User: The target is the flagellar protein FliJ. Where does this 75-residue minibinder sit on it?

Target: MNHDQQLSELIRKEDFLYQKERAILKEKRSLEDEMNRFEGYSFEAHRLLWNSFESYPSSRNLFDQLQEEVLHESRKMSNSYLEELEELDRQKRKIEDDLNDIYHERKKIYLEQESDNGNRSLSR

Starting binder: PEEAEEELEEVLEDLDEDDAEEIREAFREMMAEALEQARELVGDEDEAAEVYQAAAEPLLAFIQAKVEARLRRNS

Model: Its second and third helices lie along a mostly helical surface, where FliJ's hydrophobic Phe38, Leu62, Phe63, Leu66 and Val70 mix with charged and polar residues. Every structure and binding outcome here comes from prediction rather than measurement.

User: What does M30R do? The binder's Met30, in helix 2, touches FliJ's Leu66 and Glu69.

Model: Predicted binding is greatly improved. Arg30 gives up Leu66 but forms a salt bridge with Glu69, so a positive charge probably suits this spot. This mutant becomes the working design, the basis for further mutations and comparisons.

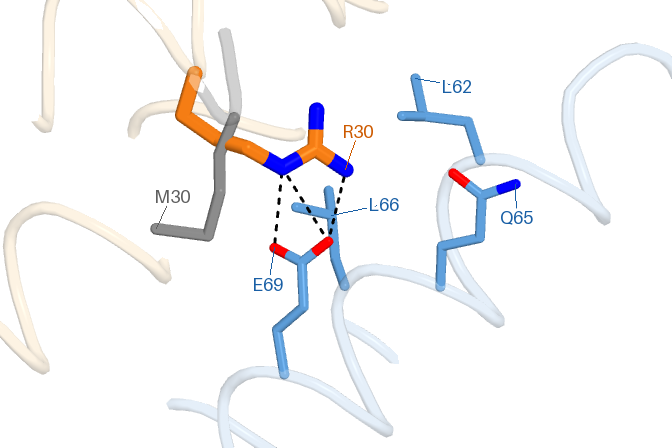
M30R beside FliJ's Leu66 and Glu69, with the old side chain gray, the new one orange and target residues blue. Here and below, any dashes link polar atoms that lie close in one sampled model; the text goes by what most predictions agree on, which may be fewer bonds.

User: And Q37Y? Gln37, also in helix 2, meets target Leu62 and hydrogen-bonds to Gln65.

Model: The predicted effect is negative. Tyr37 touches target Asn61 and Leu62 but lacks the hydrogen bond, which may account for the drop. Binder Glu68 also loses target Tyr41.

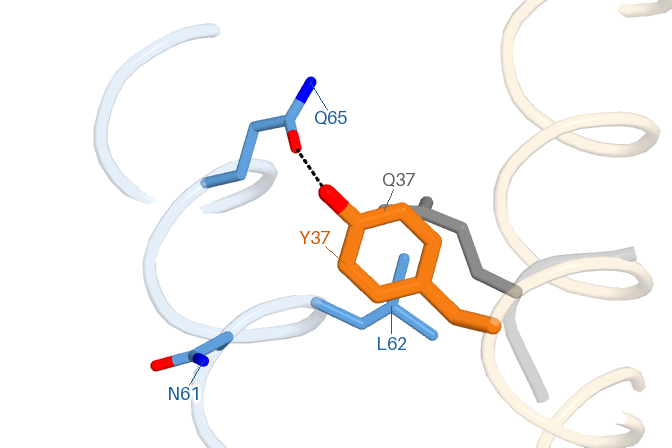
Q37Y with target Asn61, Leu62 and Gln65.

User: In helix 3, Leu59 rests against FliJ's Leu66. How does L59F fare?

Model: It scores far below the working design. Phe59 finds no stable target contact, and binder Glu57 loses target Leu48. The rigid ring probably fits poorly in leucine's space.

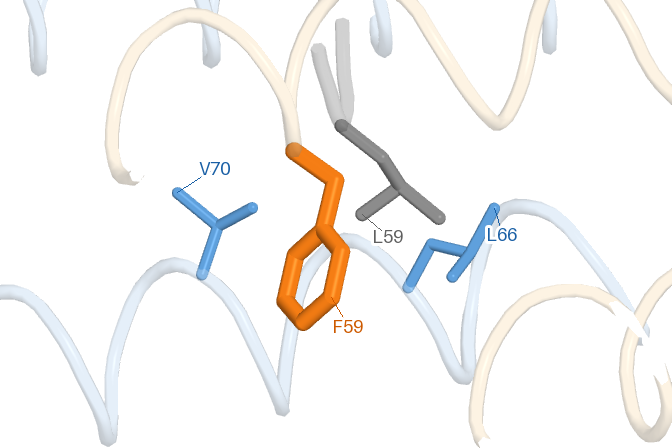
L59F near target Leu66 and Val70.

User: What about F62R? Phe62, in helix 3, contacts target Phe38, Val70, Glu73 and Ser74.

Model: Predicted binding is sharply reduced, and the binder cannot be placed reliably. Burying a charge in this partly hydrophobic patch is likely costly.

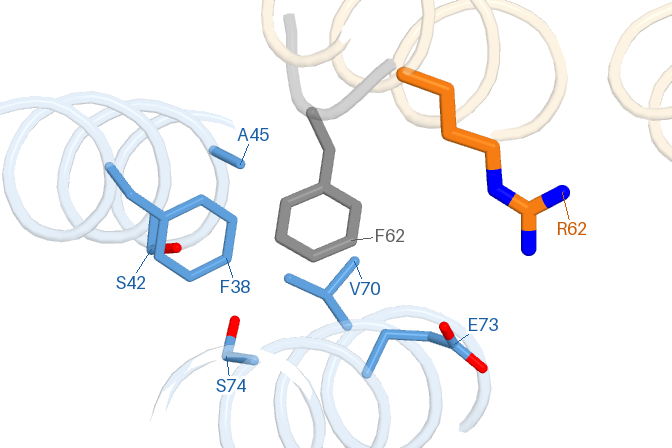
F62R laid onto the earlier pose, among target Phe38, Val70, Glu73 and Ser74.

User: V42R changes a binder loop residue that grazes FliJ's Ser58 and Ser59. What happens?

Model: The predicted effect is strongly negative, with no dependable binding arrangement. Valine's faint target contacts do not explain so large a loss.

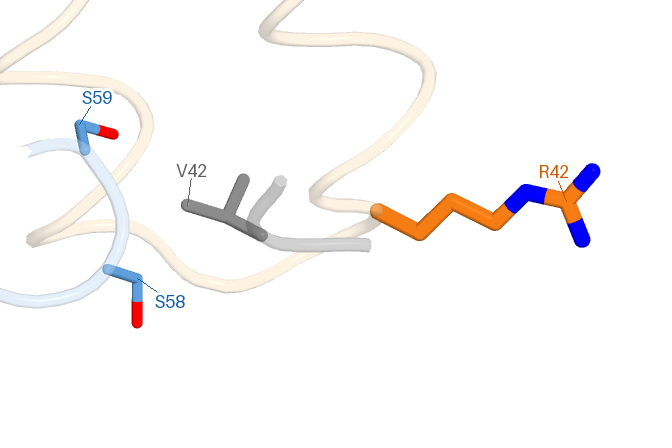
V42R laid onto the earlier pose, beside target Ser58 and Ser59.

User: How about Q37I+A65V? Gln37 meets target Leu62 and Gln65, while Ala65, in helix 3, meets target Phe38 and Tyr41.

Model: Predicted binding is reduced. Val65 adds target Met77, but Ile37 keeps only Leu62, and binder Glu68 loses Tyr41. Lost hydrogen bonds may outweigh the added packing, though neither mutation is isolated.

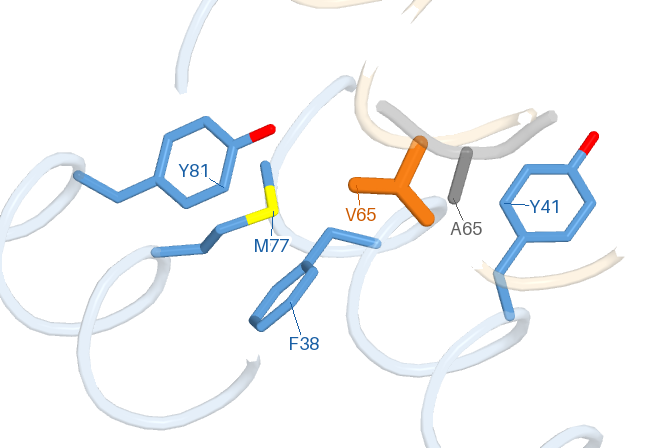
A65V with target Phe38, Tyr41 and Met77.

User: And A54M+E68H, both in helix 3? Ala54 lies against target Tyr56 and Phe63, and Glu68 hydrogen-bonds to target Tyr41.

Model: This mutant falls far below the working design, and its placement is uncertain. Methionine may crowd the aromatic rings, or histidine may fail to replace the hydrogen bond.

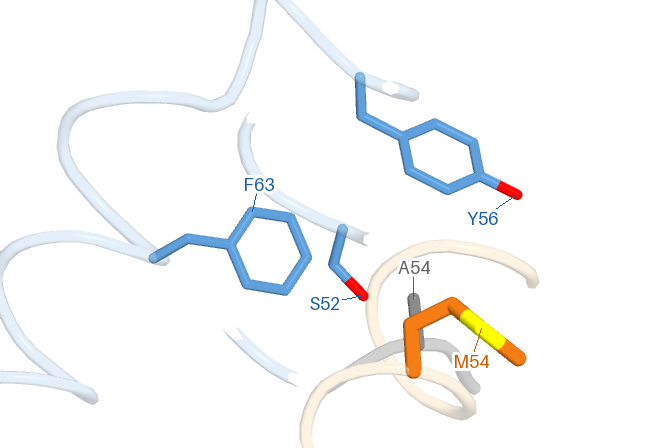
A54M near target Ser52, Tyr56 and Phe63.

User: Val51, in helix 3, nestles among FliJ's Tyr56, Ser59 and Phe63. What does V51T do?

Model: It greatly reduces predicted binding. Thr51 retains only Phe63. Since threonine is about valine's size, its polar hydroxyl is the likely problem.

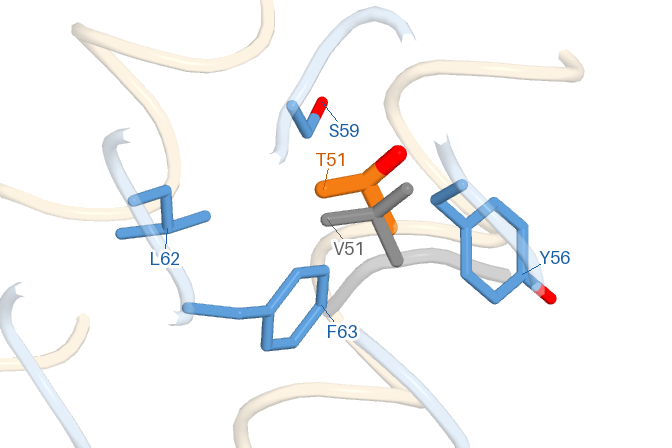
V51T among target Tyr56, Ser59 and Phe63.

User: What of A55G? Ala55, one turn along, only brushes target Phe63 and Leu66.

Model: The predicted effect is large and negative. Gly55 still brushes both, but binder Glu57 and Leu59 lose target Leu48 and Leu66, respectively. Glycine's flexibility may weaken the helix that positions them.

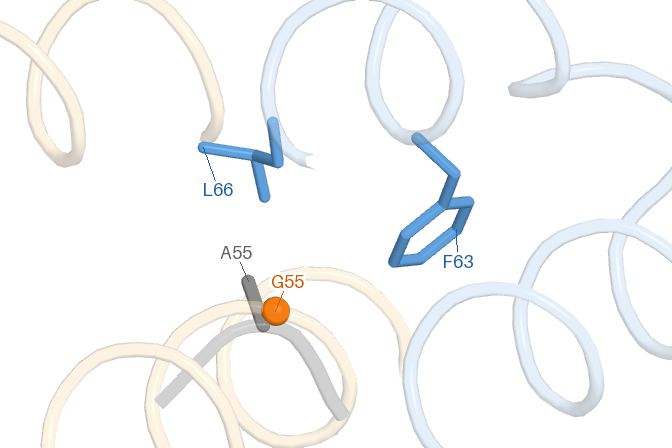
A55G beside target Phe63 and Leu66.

User: Glu50, in helix 3, leans on Tyr56 in a FliJ loop. How does E50D compare?

Model: Predicted binding is essentially unchanged. The shorter Asp50 still reaches Tyr56, suggesting some freedom in length. The working design keeps Glu50.

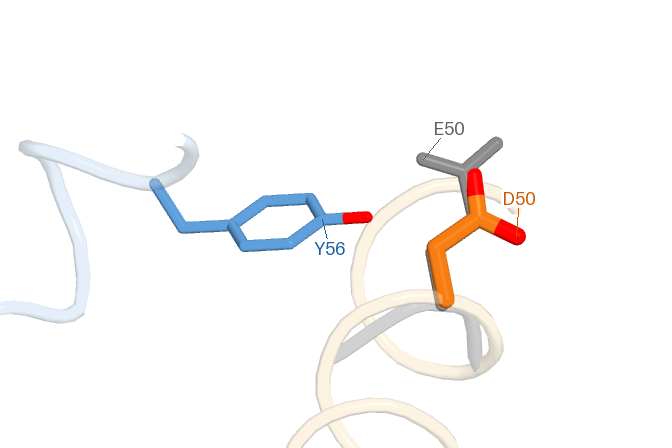
E50D next to target Tyr56.

User: What about E47H+F62W? Binder Glu47 skims target Tyr56 and Ser58, and Phe62 occupies the patch around target Phe38 and Val70.

Model: The pair scores far below the working design and yields no trustworthy pose. Tryptophan may be too bulky, but His47 could also contribute.

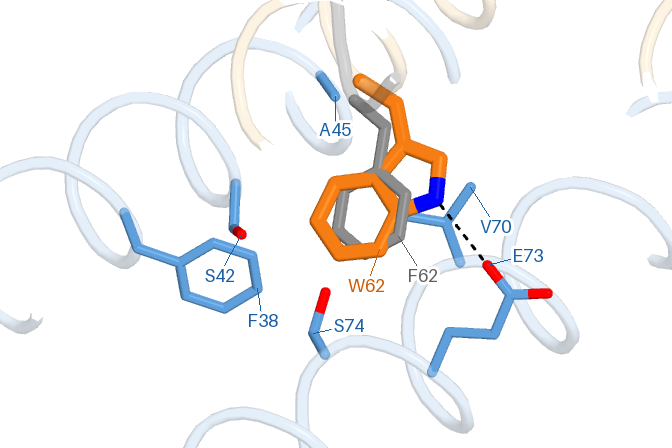
F62W among target Phe38, Val70, Glu73 and Ser74.

User: And E50W+L59K, where Glu50 touches target Tyr56 and Leu59 touches target Leu66?

Model: Predicted binding is much reduced. Trp50 hardly reaches Tyr56, and Lys59 only grazes target Glu69. The binder shifts, and helix 2 loses contacts. Replacing a hydrophobic contact with a charge is a plausible cause, though tryptophan's share is unknown.

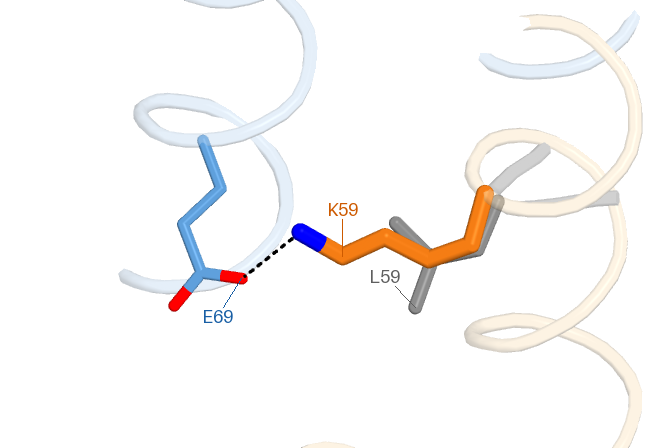
L59K near target Glu69, with the old binder laid onto the new pose.

User: How does R30M+L41D do? Arg30 pairs with target Glu69, and Leu41, in helix 2, contacts target Ser59.

Model: It scores below the working design. Met30 touches Glu69 without a salt bridge, Asp41 merely skims target Ser58, and binder Glu68 loses target Tyr41. Undoing M30R probably hurts, while Asp41's effect is unclear.

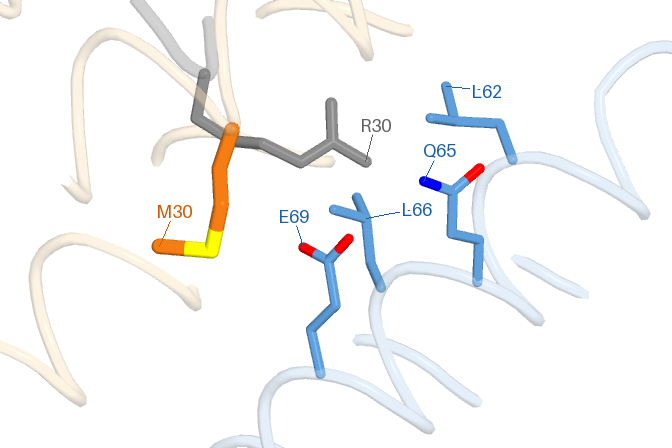
R30M beside target Leu66 and Glu69.

User: Arg72, late in helix 3, touches FliJ's Glu34 and sits near its positively charged Arg37. What does R72K do?

Model: Predicted binding is improved. Lys72 lies against Arg37 and hydrogen-bonds to target Tyr41, while binder Glu68 loses that bond. Binder Ala55, Ala61 and Lys66 gain packing contacts. Lysine is still positive, but its smaller end group may fit more easily beside Arg37. The working design is now M30R+R72K.

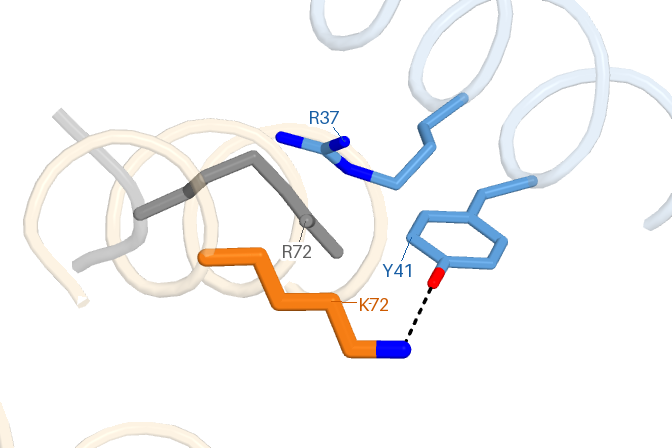
R72K with target Arg37 and Tyr41, the old binder laid onto the new pose.

User: What about F62Y+A69L? Phe62 now contacts target Phe38, Ser42, Ala45, Val70, Glu73 and Ser74. Ala69, in helix 3, touches target Phe38 and has a backbone hydrogen bond to Arg37.

Model: The predicted effect is negative. Tyr62 hydrogen-bonds to Ser74's backbone but loses Ser42, while Leu69 touches target Glu34 and Phe38 without the Arg37 bond. Binder Ala61, Ala65 and Lys66 lose packing, so added bulk at either position may disturb the fit, despite polar contacts gained elsewhere.

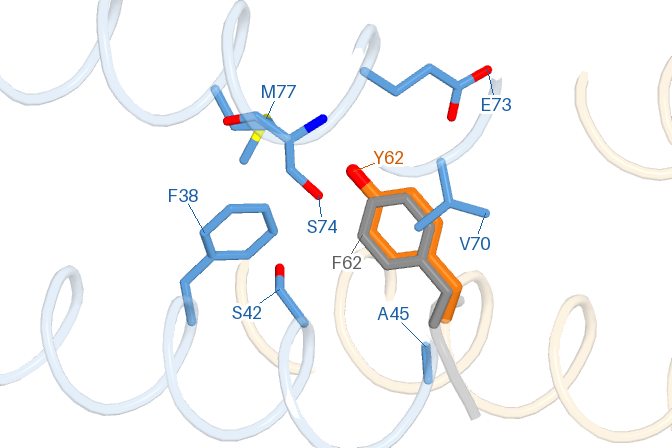
F62Y among target Phe38, Ser42, Val70 and Ser74.

User: And F62M+A69Q, replacing those same residues?

Model: This mutant scores above the working design. Met62 keeps all of phenylalanine's partners, and Gln69 trades alanine's contacts for a hydrogen bond to target Tyr81. Flexible packing, the new bond or both may help. Both mutations join the working design.

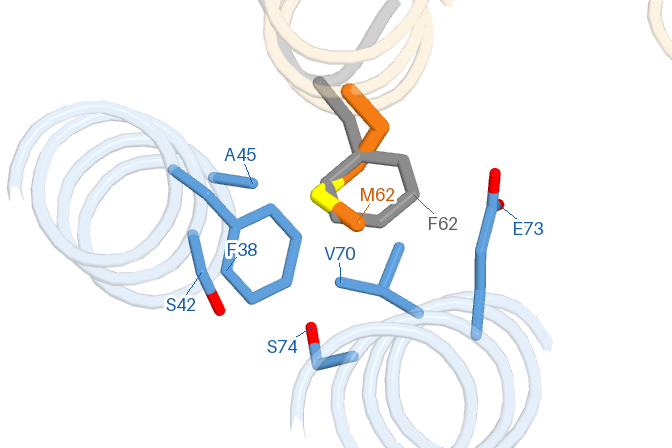
F62M among target Phe38, Ser42, Val70 and Ser74.

User: Binder Glu50 now hydrogen-bonds to target Tyr56 as well as touching it. What does E50L change?

Model: Predicted binding is about the same. Leu50 keeps the contact without the hydrogen bond, suggesting that bond is dispensable. Glu50 stays.

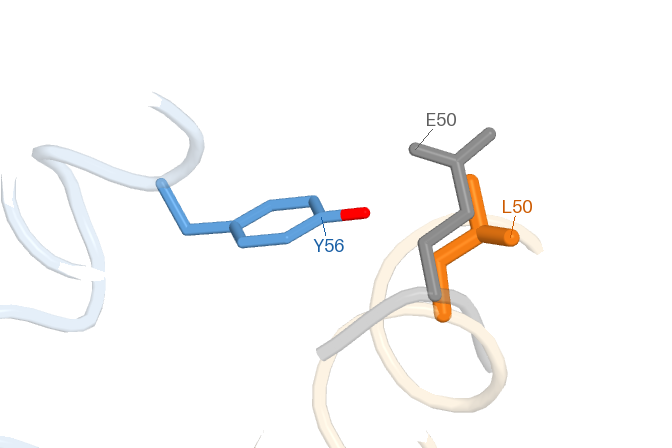
E50L next to target Tyr56.

User: How about R30Y+Q37I? Arg30 has its salt bridge to target Glu69, and Gln37 touches target Leu62.

Model: Predicted binding is greatly reduced, leaving no reliable model of the contacts. Losing the charge pair probably matters, though Ile37 may share the blame.

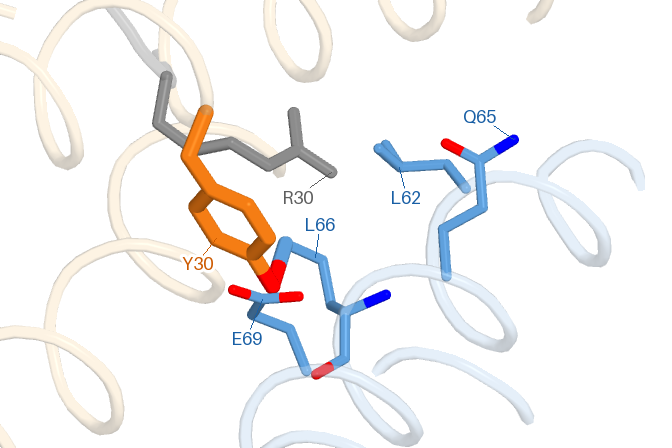
R30Y near target Leu62, Gln65, Leu66 and Glu69.

User: And E57G? Glu57, in helix 3, makes only glancing contact with target Leu48.

Model: The predicted effect is roughly neutral, and Glu57 stays. Gly57 still grazes Leu48, while binder Gln64 gains a hydrogen bond to target Tyr41 and binder Lys66 reaches target Met77. This position may be peripheral enough to tolerate glycine.

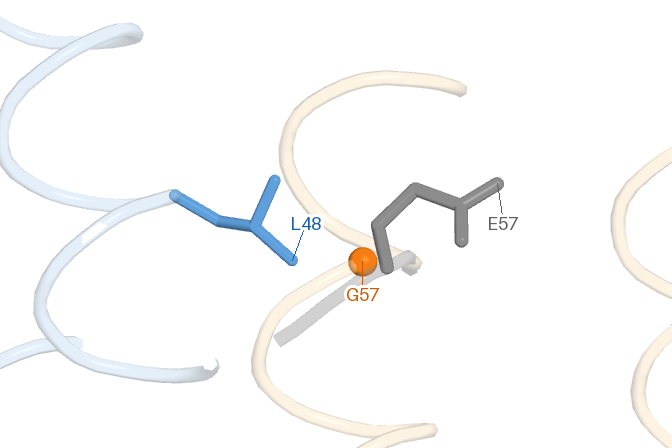
E57G beside target Leu48.

User: Which design comes out best overall?

Model: M30R+F62M+A69Q+R72K, which scores far above the start and has a confidently predicted interface.

Its sequence: PEEAEEELEEVLEDLDEDDAEEIREAFRERMAEALEQARELVGDEDEAAEVYQAAAEPLLAMIQAKVEQRLKRNS

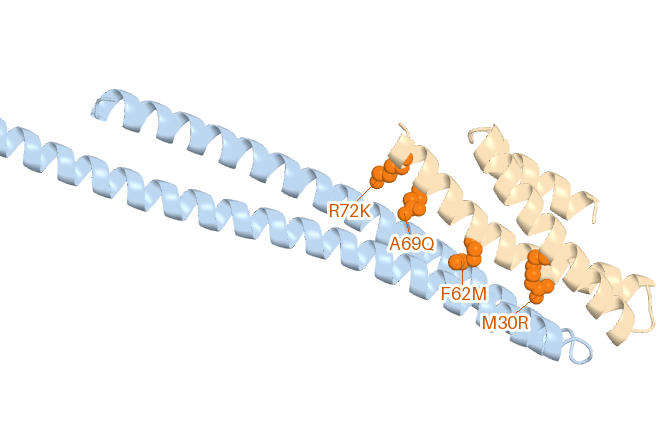
The final complex, with FliJ pale blue, the binder pale orange and side chains that differ from the start as orange spheres.

User: So what does FliJ want from a binder?

Model: The predictions favor a snug hydrophobic face on helix 3: Val51 against target Tyr56 and Phe63, Pro58 against target Leu48 and Leu49, Leu59 against target Leu66, and Met62 or Phe62 between target Phe38 and Val70. Around that face they favor polar partners: Arg30 for target Glu69, lysine over arginine at binder position 72, and Gln69 for target Tyr81, supported only in combination with Met62.

On the binder, they favor keeping Gln37 and avoiding arginine at 42 or 62, threonine at 51, glycine at 55 and phenylalanine at 59. Extra bulk at 54 or 62 also looks risky, though that evidence comes from paired mutations. Positions 50 and 57 appear more forgiving.